Student: The target is a DNA-binding CsgD family transcriptional regulator from the Rhizobium/Agrobacterium group.

Target sequence: MSVIIEVGGSAVSAPYLSPCEKTCLLMIAEGQTLAEIGLALDLRESEVESVLSAAGEKLGAHSRLHAISLAMLKGHLDYENAKPD

Starting nanobody, numbered sequentially along the chain: QVQLVESGGGVVQPGRSLRLSCAASGSTSSINVMGWYRQAPGKQRELVASISTRRGRTNYADSVKGRFTISRDNSKNTMYLQMNSLKPEDTAVYYCYALALTITSSGVLPPRIYWGQGTQVTVSS

Predicted structure:
Amino acid sequence: MSVIIEVGGSAVSAPYLSPCEKTCLLMIAEGQTLAEIGLALDLRESEVESVLSAAGEKLGAHSRLHAISLAMLKGHLDYENAKPD
Amino acid sequence: QVQLVESGGGVVQPGRSLRLSCAASGSTSSINVMGWYRQAPGKQRELVASISTRRGRTNYADSVKGRFTISRDNSKNTMYLQMNSLKPEDTAVYYCYALALTITSSGVLPPRIYWGQGTQVTVSS
Repeated sequence: MSVIIEVGGSAVSAPYLSPCEKTCLLMIAEGQTLAEIGLALDLRESEVESVLSAAGEKLGAHSRLHAISLAMLKGHLDYENAKPD
Repeated sequence: QVQLVESGGGVVQPGRSLRLSCAASGSTSSINVMGWYRQAPGKQRELVASISTRRGRTNYADSVKGRFTISRDNSKNTMYLQMNSLKPEDTAVYYCYALALTITSSGVLPPRIYWGQGTQVTVSS
């Protein structure tokens, strides 16, 4: 997998992230703790951990920082408030 | 569009108490969490306390547990931080914040975080 480089605008779809997965990744990127994410979503911290793990697997990430980076680079996170100039 | 207005900061002696207030106005129905961060000179901003708007669940930094209490007045969209047994280490600018989530049938919009302007708390002998 890692040796194949797509050149010339491959049409391969990005992995689907659920709304909950997107929200958790966005909150982590904003510096929120698992406890804060659980408070906002009415989830236990263990459930937040599971959501983040599932997102990481979908992205092929090797760490939480890597998952955030991949999600941002591939357009899975919507930063519309930060993007409009 | 949420506006946050803090009040209640000041100068107090160690061991005394202060009560901070934060009033939220504007489009407040999507606010899921309110709370306080603080920032001392030369340090990073840190979470102090937060409270969920639906169930009133709370979270506290270890350094303030047992001394600070966060609460909310549902009828006024106002939250409070009761700060007891204040120490010089509590000296900082305290910022109210609110976290808003909008969930639609097609997904979740990015979270929005709103900040107040900050209120100074100084604990000195």

Tutor: Every structure and binding effect here comes from computation rather than measurement.

Student: What do V33D and P111L do in the first trial?

Tutor: They are expected to reduce affinity. The binder's V33 in CDR1 rests against the target's L39 and A40, and P111 in CDR3 against the target's L26 and M27. The variant cannot be placed reliably, though a charged aspartate plausibly suits that greasy patch poorly.

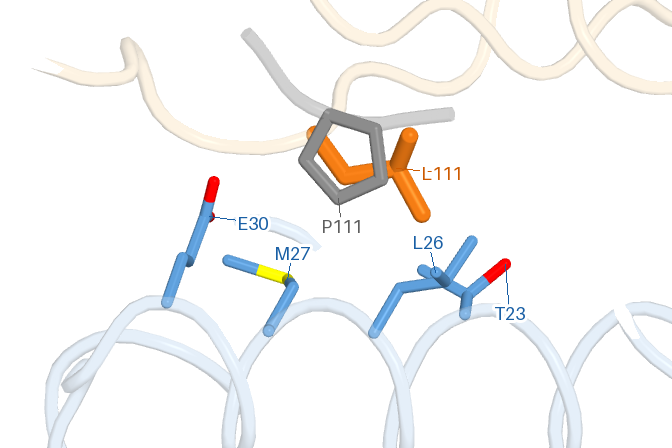
P111L near the target's L26 and M27, with the old side chain gray, the new one orange and target residues blue. Here and below, any dashes link polar atoms that lie close in one sampled model; only those that persist from model to model count as bonds in the text.

Student: What about V33Y with L99I?

Tutor: Predicted binding is weaker. In the starting design, L99 in CDR3 lies against the target's M27 and Q32. Tyrosine adds bulk at 33 and isoleucine moves the branch at 99, so crowding is possible, but the variant's position is uncertain.

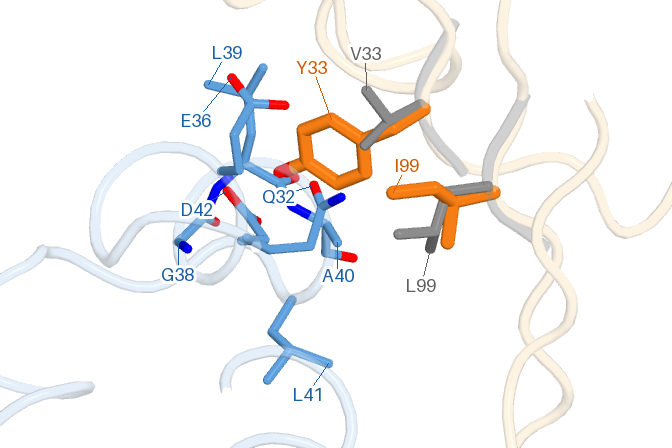
V33Y and L99I, laid onto the earlier design's pose, near the target's Q32, L39 and A40.

Student: And P110L with I113T, both in CDR3?

Tutor: This is expected to be a far stronger binder, and becomes the best design so far. Both old residues only graze the target. Now L110 reaches the target's Y79 and A82, while T113 hydrogen-bonds to its Q32, which isoleucine's side chain cannot do. The binder's L109 also gains a backbone hydrogen bond to the target's T23. Either mutation could contribute.

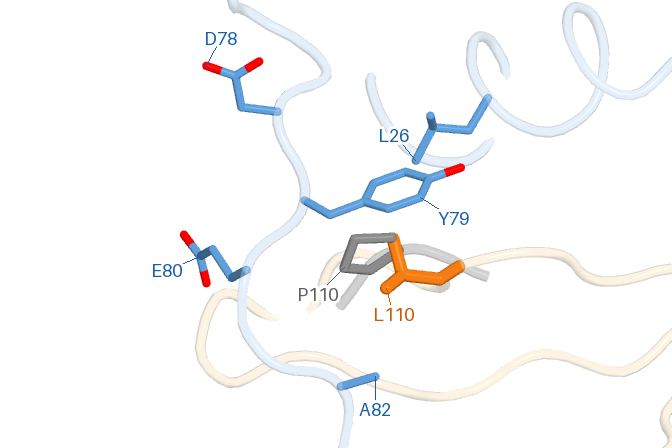
P110L near the target's L26, Y79 and A82.

Student: Building on that, how do R57L, L101Y and I103V fare?

Tutor: They are predicted to be very harmful. R57 in CDR2 forms a salt bridge with the target's D42, which leucine cannot keep. L101 sits against the target's M27 and A40, while I103 has no lasting contact. Without a dependable model of the variant, the cause stays open.

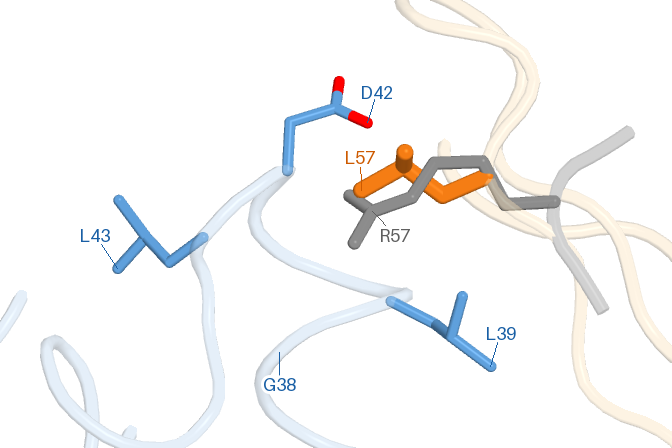
R57L near the target's L39 and D42.

Student: What happens with V33I and Y97L?

Tutor: They are expected to hurt. I33 keeps valine's contacts and adds the target's E36, but L97 lacks the hydroxyl that bonded to E36. The binder's Y37 picks up a bond to that glutamate, while its S50 loses one and its N32 loses a bond to the target's A40. Those losses may outweigh the gains.

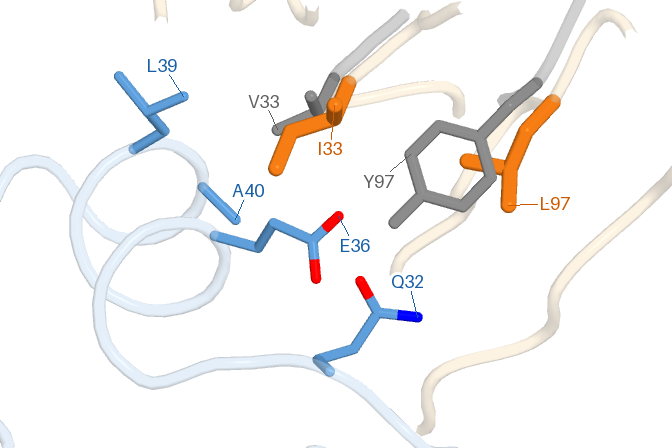
V33I and Y97L near the target's E36, L39 and A40.

Student: How about N32Y, T104I and L110F?

Tutor: Together they are expected to enhance affinity, so this becomes the best design so far. Y32 still touches the target's A40, though without asparagine's hydrogen bond. Where threonine hardly reached, I104 settles against the target's D78, N81 and A82, with a backbone bond to N81. F110 keeps leucine's partners and adds the target's L26 and E30, and the binder's S105 now bonds to the target's D78. Larger nonpolar side chains seem to fill this area better, though no mutation is tested alone.

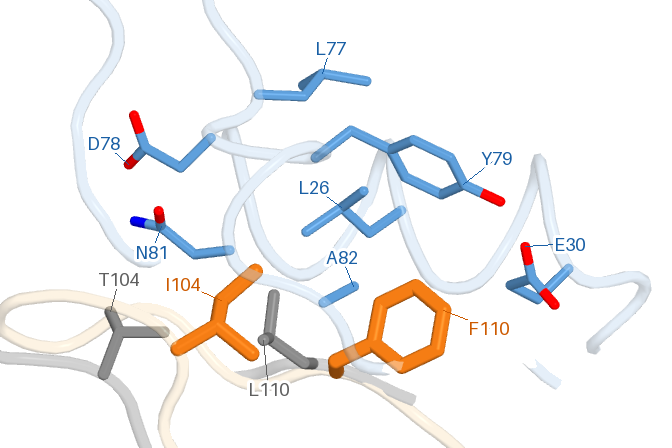
L110F and T104I near the target's L26, E30, D78, Y79, N81 and A82.

Student: From there, what do Y32L and G107W do?

Tutor: Predicted binding is much weaker. L32 still meets the target's A40, and W107, like glycine, only brushes the target's P19 and T23. However, the binder's I104 loses hold of the target's D78 and N81. Perhaps the loop needs glycine's flexibility.

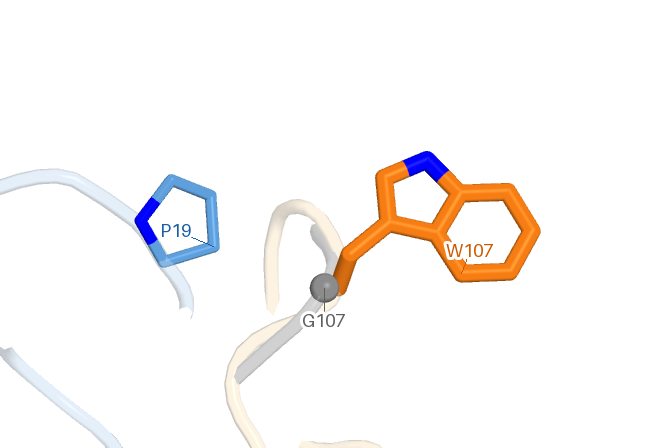
G107W near the target's P19.

Student: And Y97V with I104L?

Tutor: That pair is expected to reduce affinity sharply. Y97 now only skims the target's E36, whereas I104 is well seated. Leucine branches differently and might fit less well, but no reliable arrangement emerges to show it.

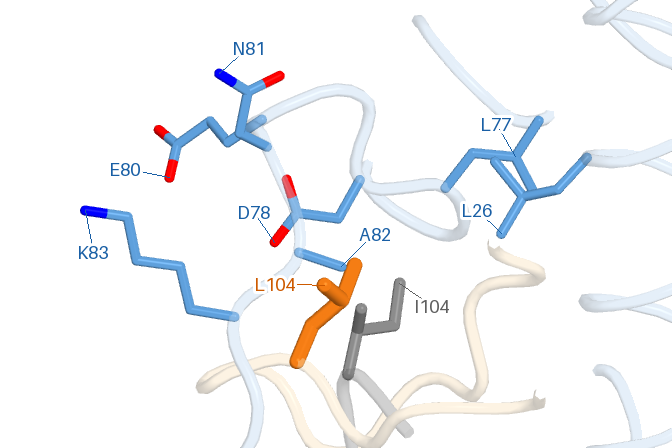
I104L near the target's D78, N81 and A82.

Student: What about V33I, Y97N and L109V?

Tutor: The result is expected to be a much weaker binder. I33 again adds the target's E36, N97 makes no steady contact, and V109 keeps the backbone bond to the target's T23. Elsewhere, I104 loses its bond to the target's N81. Y97 may support the loop's shape, though that is an inference.

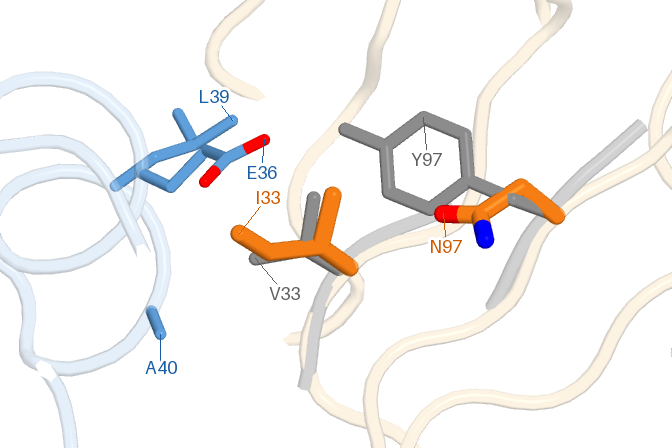
V33I and Y97N near the target's E36, L39 and A40.

Student: How does the trial with Y32A and F110P go?

Tutor: It is predicted to be very harmful. A32 still touches the target's A40, but P110 gives up all of phenylalanine's contacts, with the target's L26, E30, Y79 and A82. Proline is probably too short to span that surface.

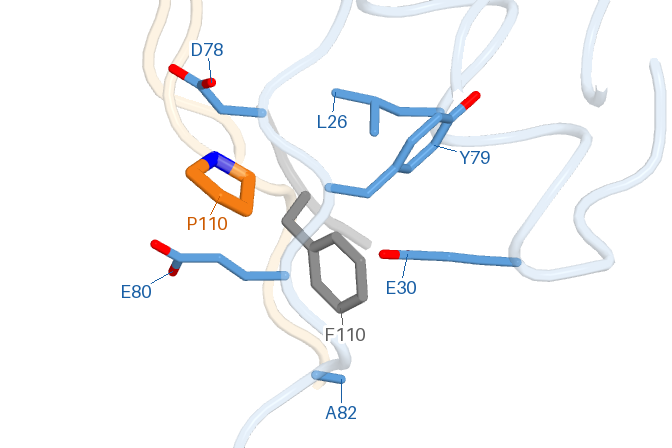
F110P near the target's L26, E30, Y79 and A82.

Student: What do L99S and T113S change?

Tutor: Predicted binding is weaker. L99 leans on the target's Q32 and T113 hydrogen-bonds to it, but neither serine stays in contact. Serine keeps a hydroxyl at 113, so that group alone appears insufficient, at least with L99 shortened too.

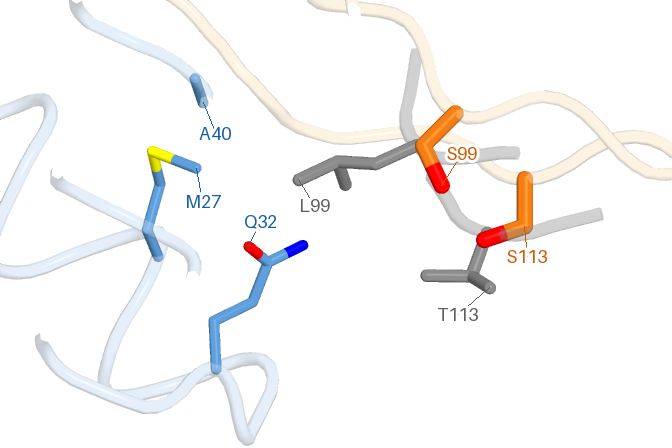
L99S and T113S near the target's M27 and Q32.

Student: And R57T with V108G?

Tutor: They are expected to hurt. T57 still touches the target's L39, but loses the salt bridge to D42 and the bonds to the backbone of G38 and L43. G108 has no side chain to replace valine against the target's P19 and K22. The binder's I104 also slips from the target's D78 and N81, suggesting an unsettled loop.

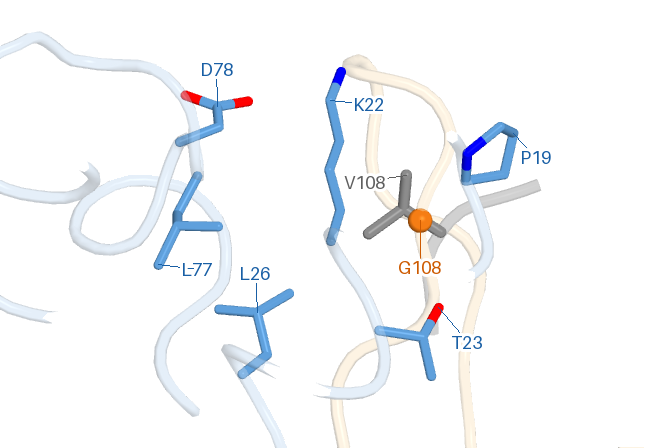
V108G near the target's P19 and K22.

Student: What comes of R57S, I104N and F110P?

Tutor: Expect a far weaker binder, according to the predictions. S57 drops arginine's polar bonds, N104 has no steady partner, and P110 retains only the target's Y79. The whole binder shifts, plausibly because both nonpolar CDR3 anchors are gone.

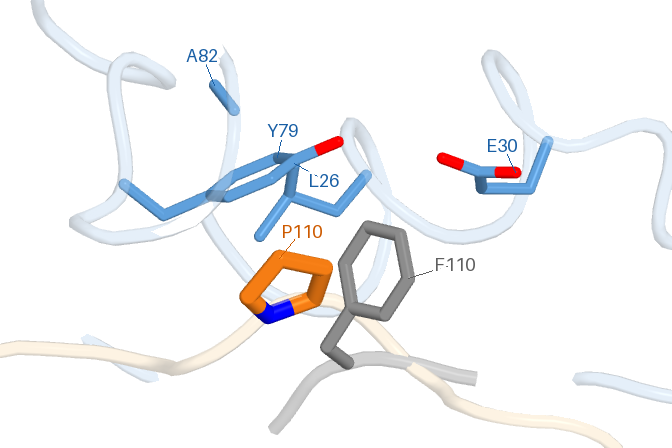
F110P near the target's L26, E30, Y79 and A82.

Student: What about Y32W and L99F?

Tutor: These are expected to reduce affinity greatly. F99 keeps the target's Q32 and adds M27, but W32 only grazes the target's A40, where tyrosine sat closely. The binder's I104 also loses the target's N81. The bigger rings may nudge the loops out of place.

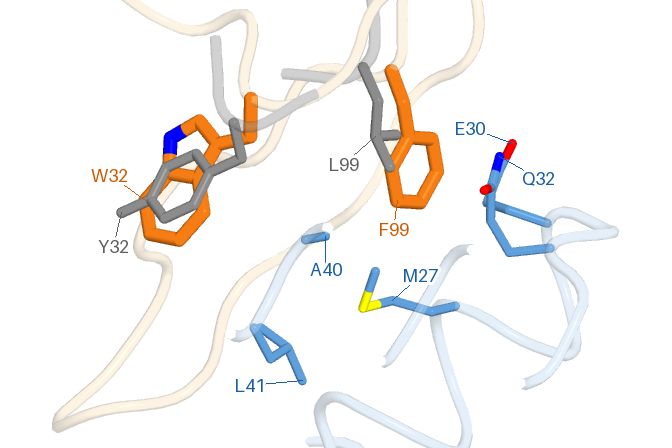
L99F and Y32W near the target's M27, Q32 and A40.

Student: And L109Q with F110P?

Tutor: Predicted binding is far weaker. L109 bonds to the target's T23 through its backbone, which glutamine could in principle do too. Losing the F110 ring fits the earlier proline trials, but this variant's placement is too doubtful to confirm that.

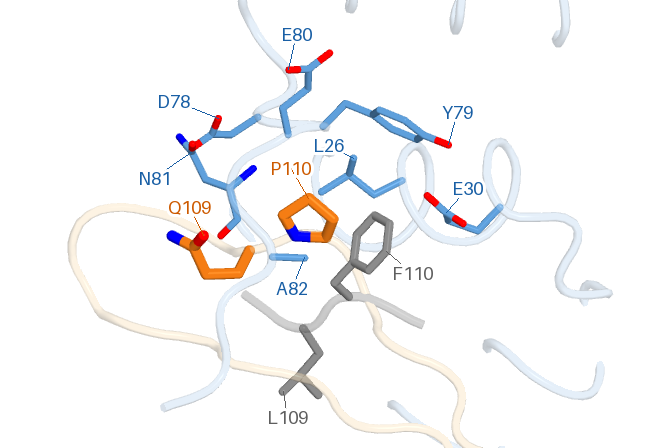
F110P and L109Q near the target's L26, E30, Y79 and A82.

Student: How do Y97L, S105G and G107N fare?

Tutor: They are predicted to be strongly harmful. Glycine removes the S105 hydroxyl that bonds to the target's D78. Y97 and G107 hardly meet the target, so they might matter through loop shape. No trustworthy structure separates these possibilities.

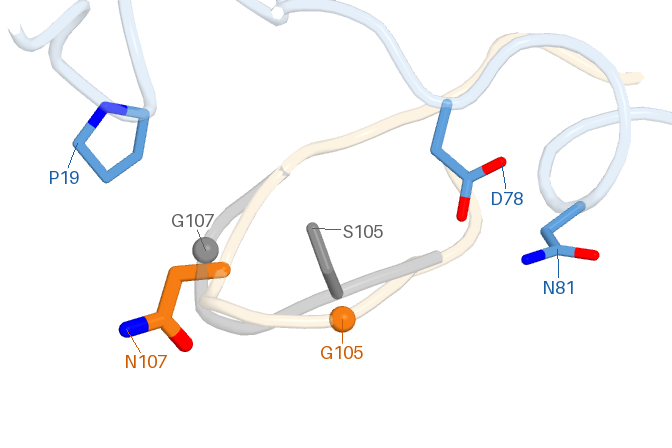
G107N and S105G near the target's P19 and D78.

Student: What do Y32S and R57S do?

Tutor: They are predicted to be harmless, with no clear gain, so the best design so far stays. S32 still touches the target's A40. S57 loses arginine's bonds, but the binder's R54 forms a salt bridge with the target's D42, perhaps compensating. R57's loss alone therefore seems unlikely to explain the earlier setbacks.

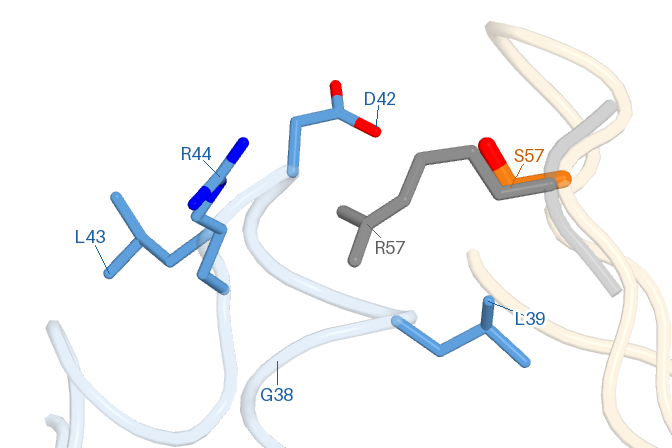
R57S near the target's L39 and D42.

Student: Which design is best overall?

Tutor: The one from the sixth trial, carrying N32Y, T104I, P110F and I113T. It is expected to be a far stronger binder than the start, and its interface is modelled with confidence.

Its sequence: QVQLVESGGGVVQPGRSLRLSCAASGSTSSIYVMGWYRQAPGKQRELVASISTRRGRTNYADSVKGRFTISRDNSKNTMYLQMNSLKPEDTAVYYCYALALTIISSGVLFPRTYWGQGTQVTVSS

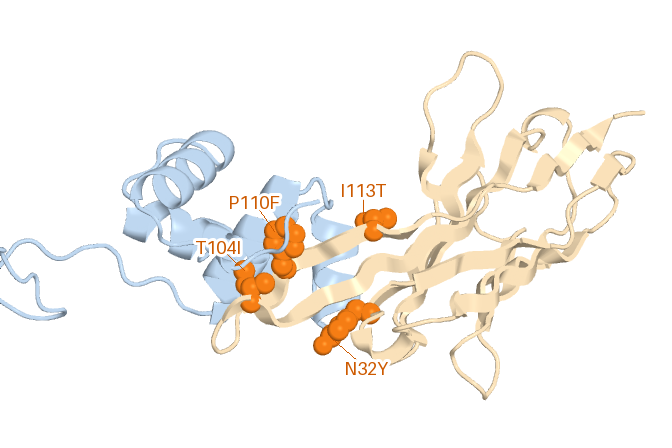
The whole final complex, with the target pale blue, the binder pale orange and side chains that differ from the start as orange spheres.

Student: So what does this target want from a binder?

Tutor: The predictions favor a well-seated CDR3. That means a large aromatic at 110 against the target's L26, E30, Y79 and A82, isoleucine at 104 beside its N81, and valine at 108 against its P19 and K22. Hydroxyls at 105 and 113 bond to the target's D78 and Q32, with L99 also supporting Q32.

Outside CDR3, they favor compact, nonpolar V33 against the target's L39 and A40, and CDR2 arginines near its D42. Positions 32 and 57 tolerate serine together.

They disfavor proline at 110, shrinking 99 or 108, extra bulk at 33 or 99, and replacing Y97 or G107 despite their scant contacts. Since mutations always come in groups, each single-position preference remains an inference.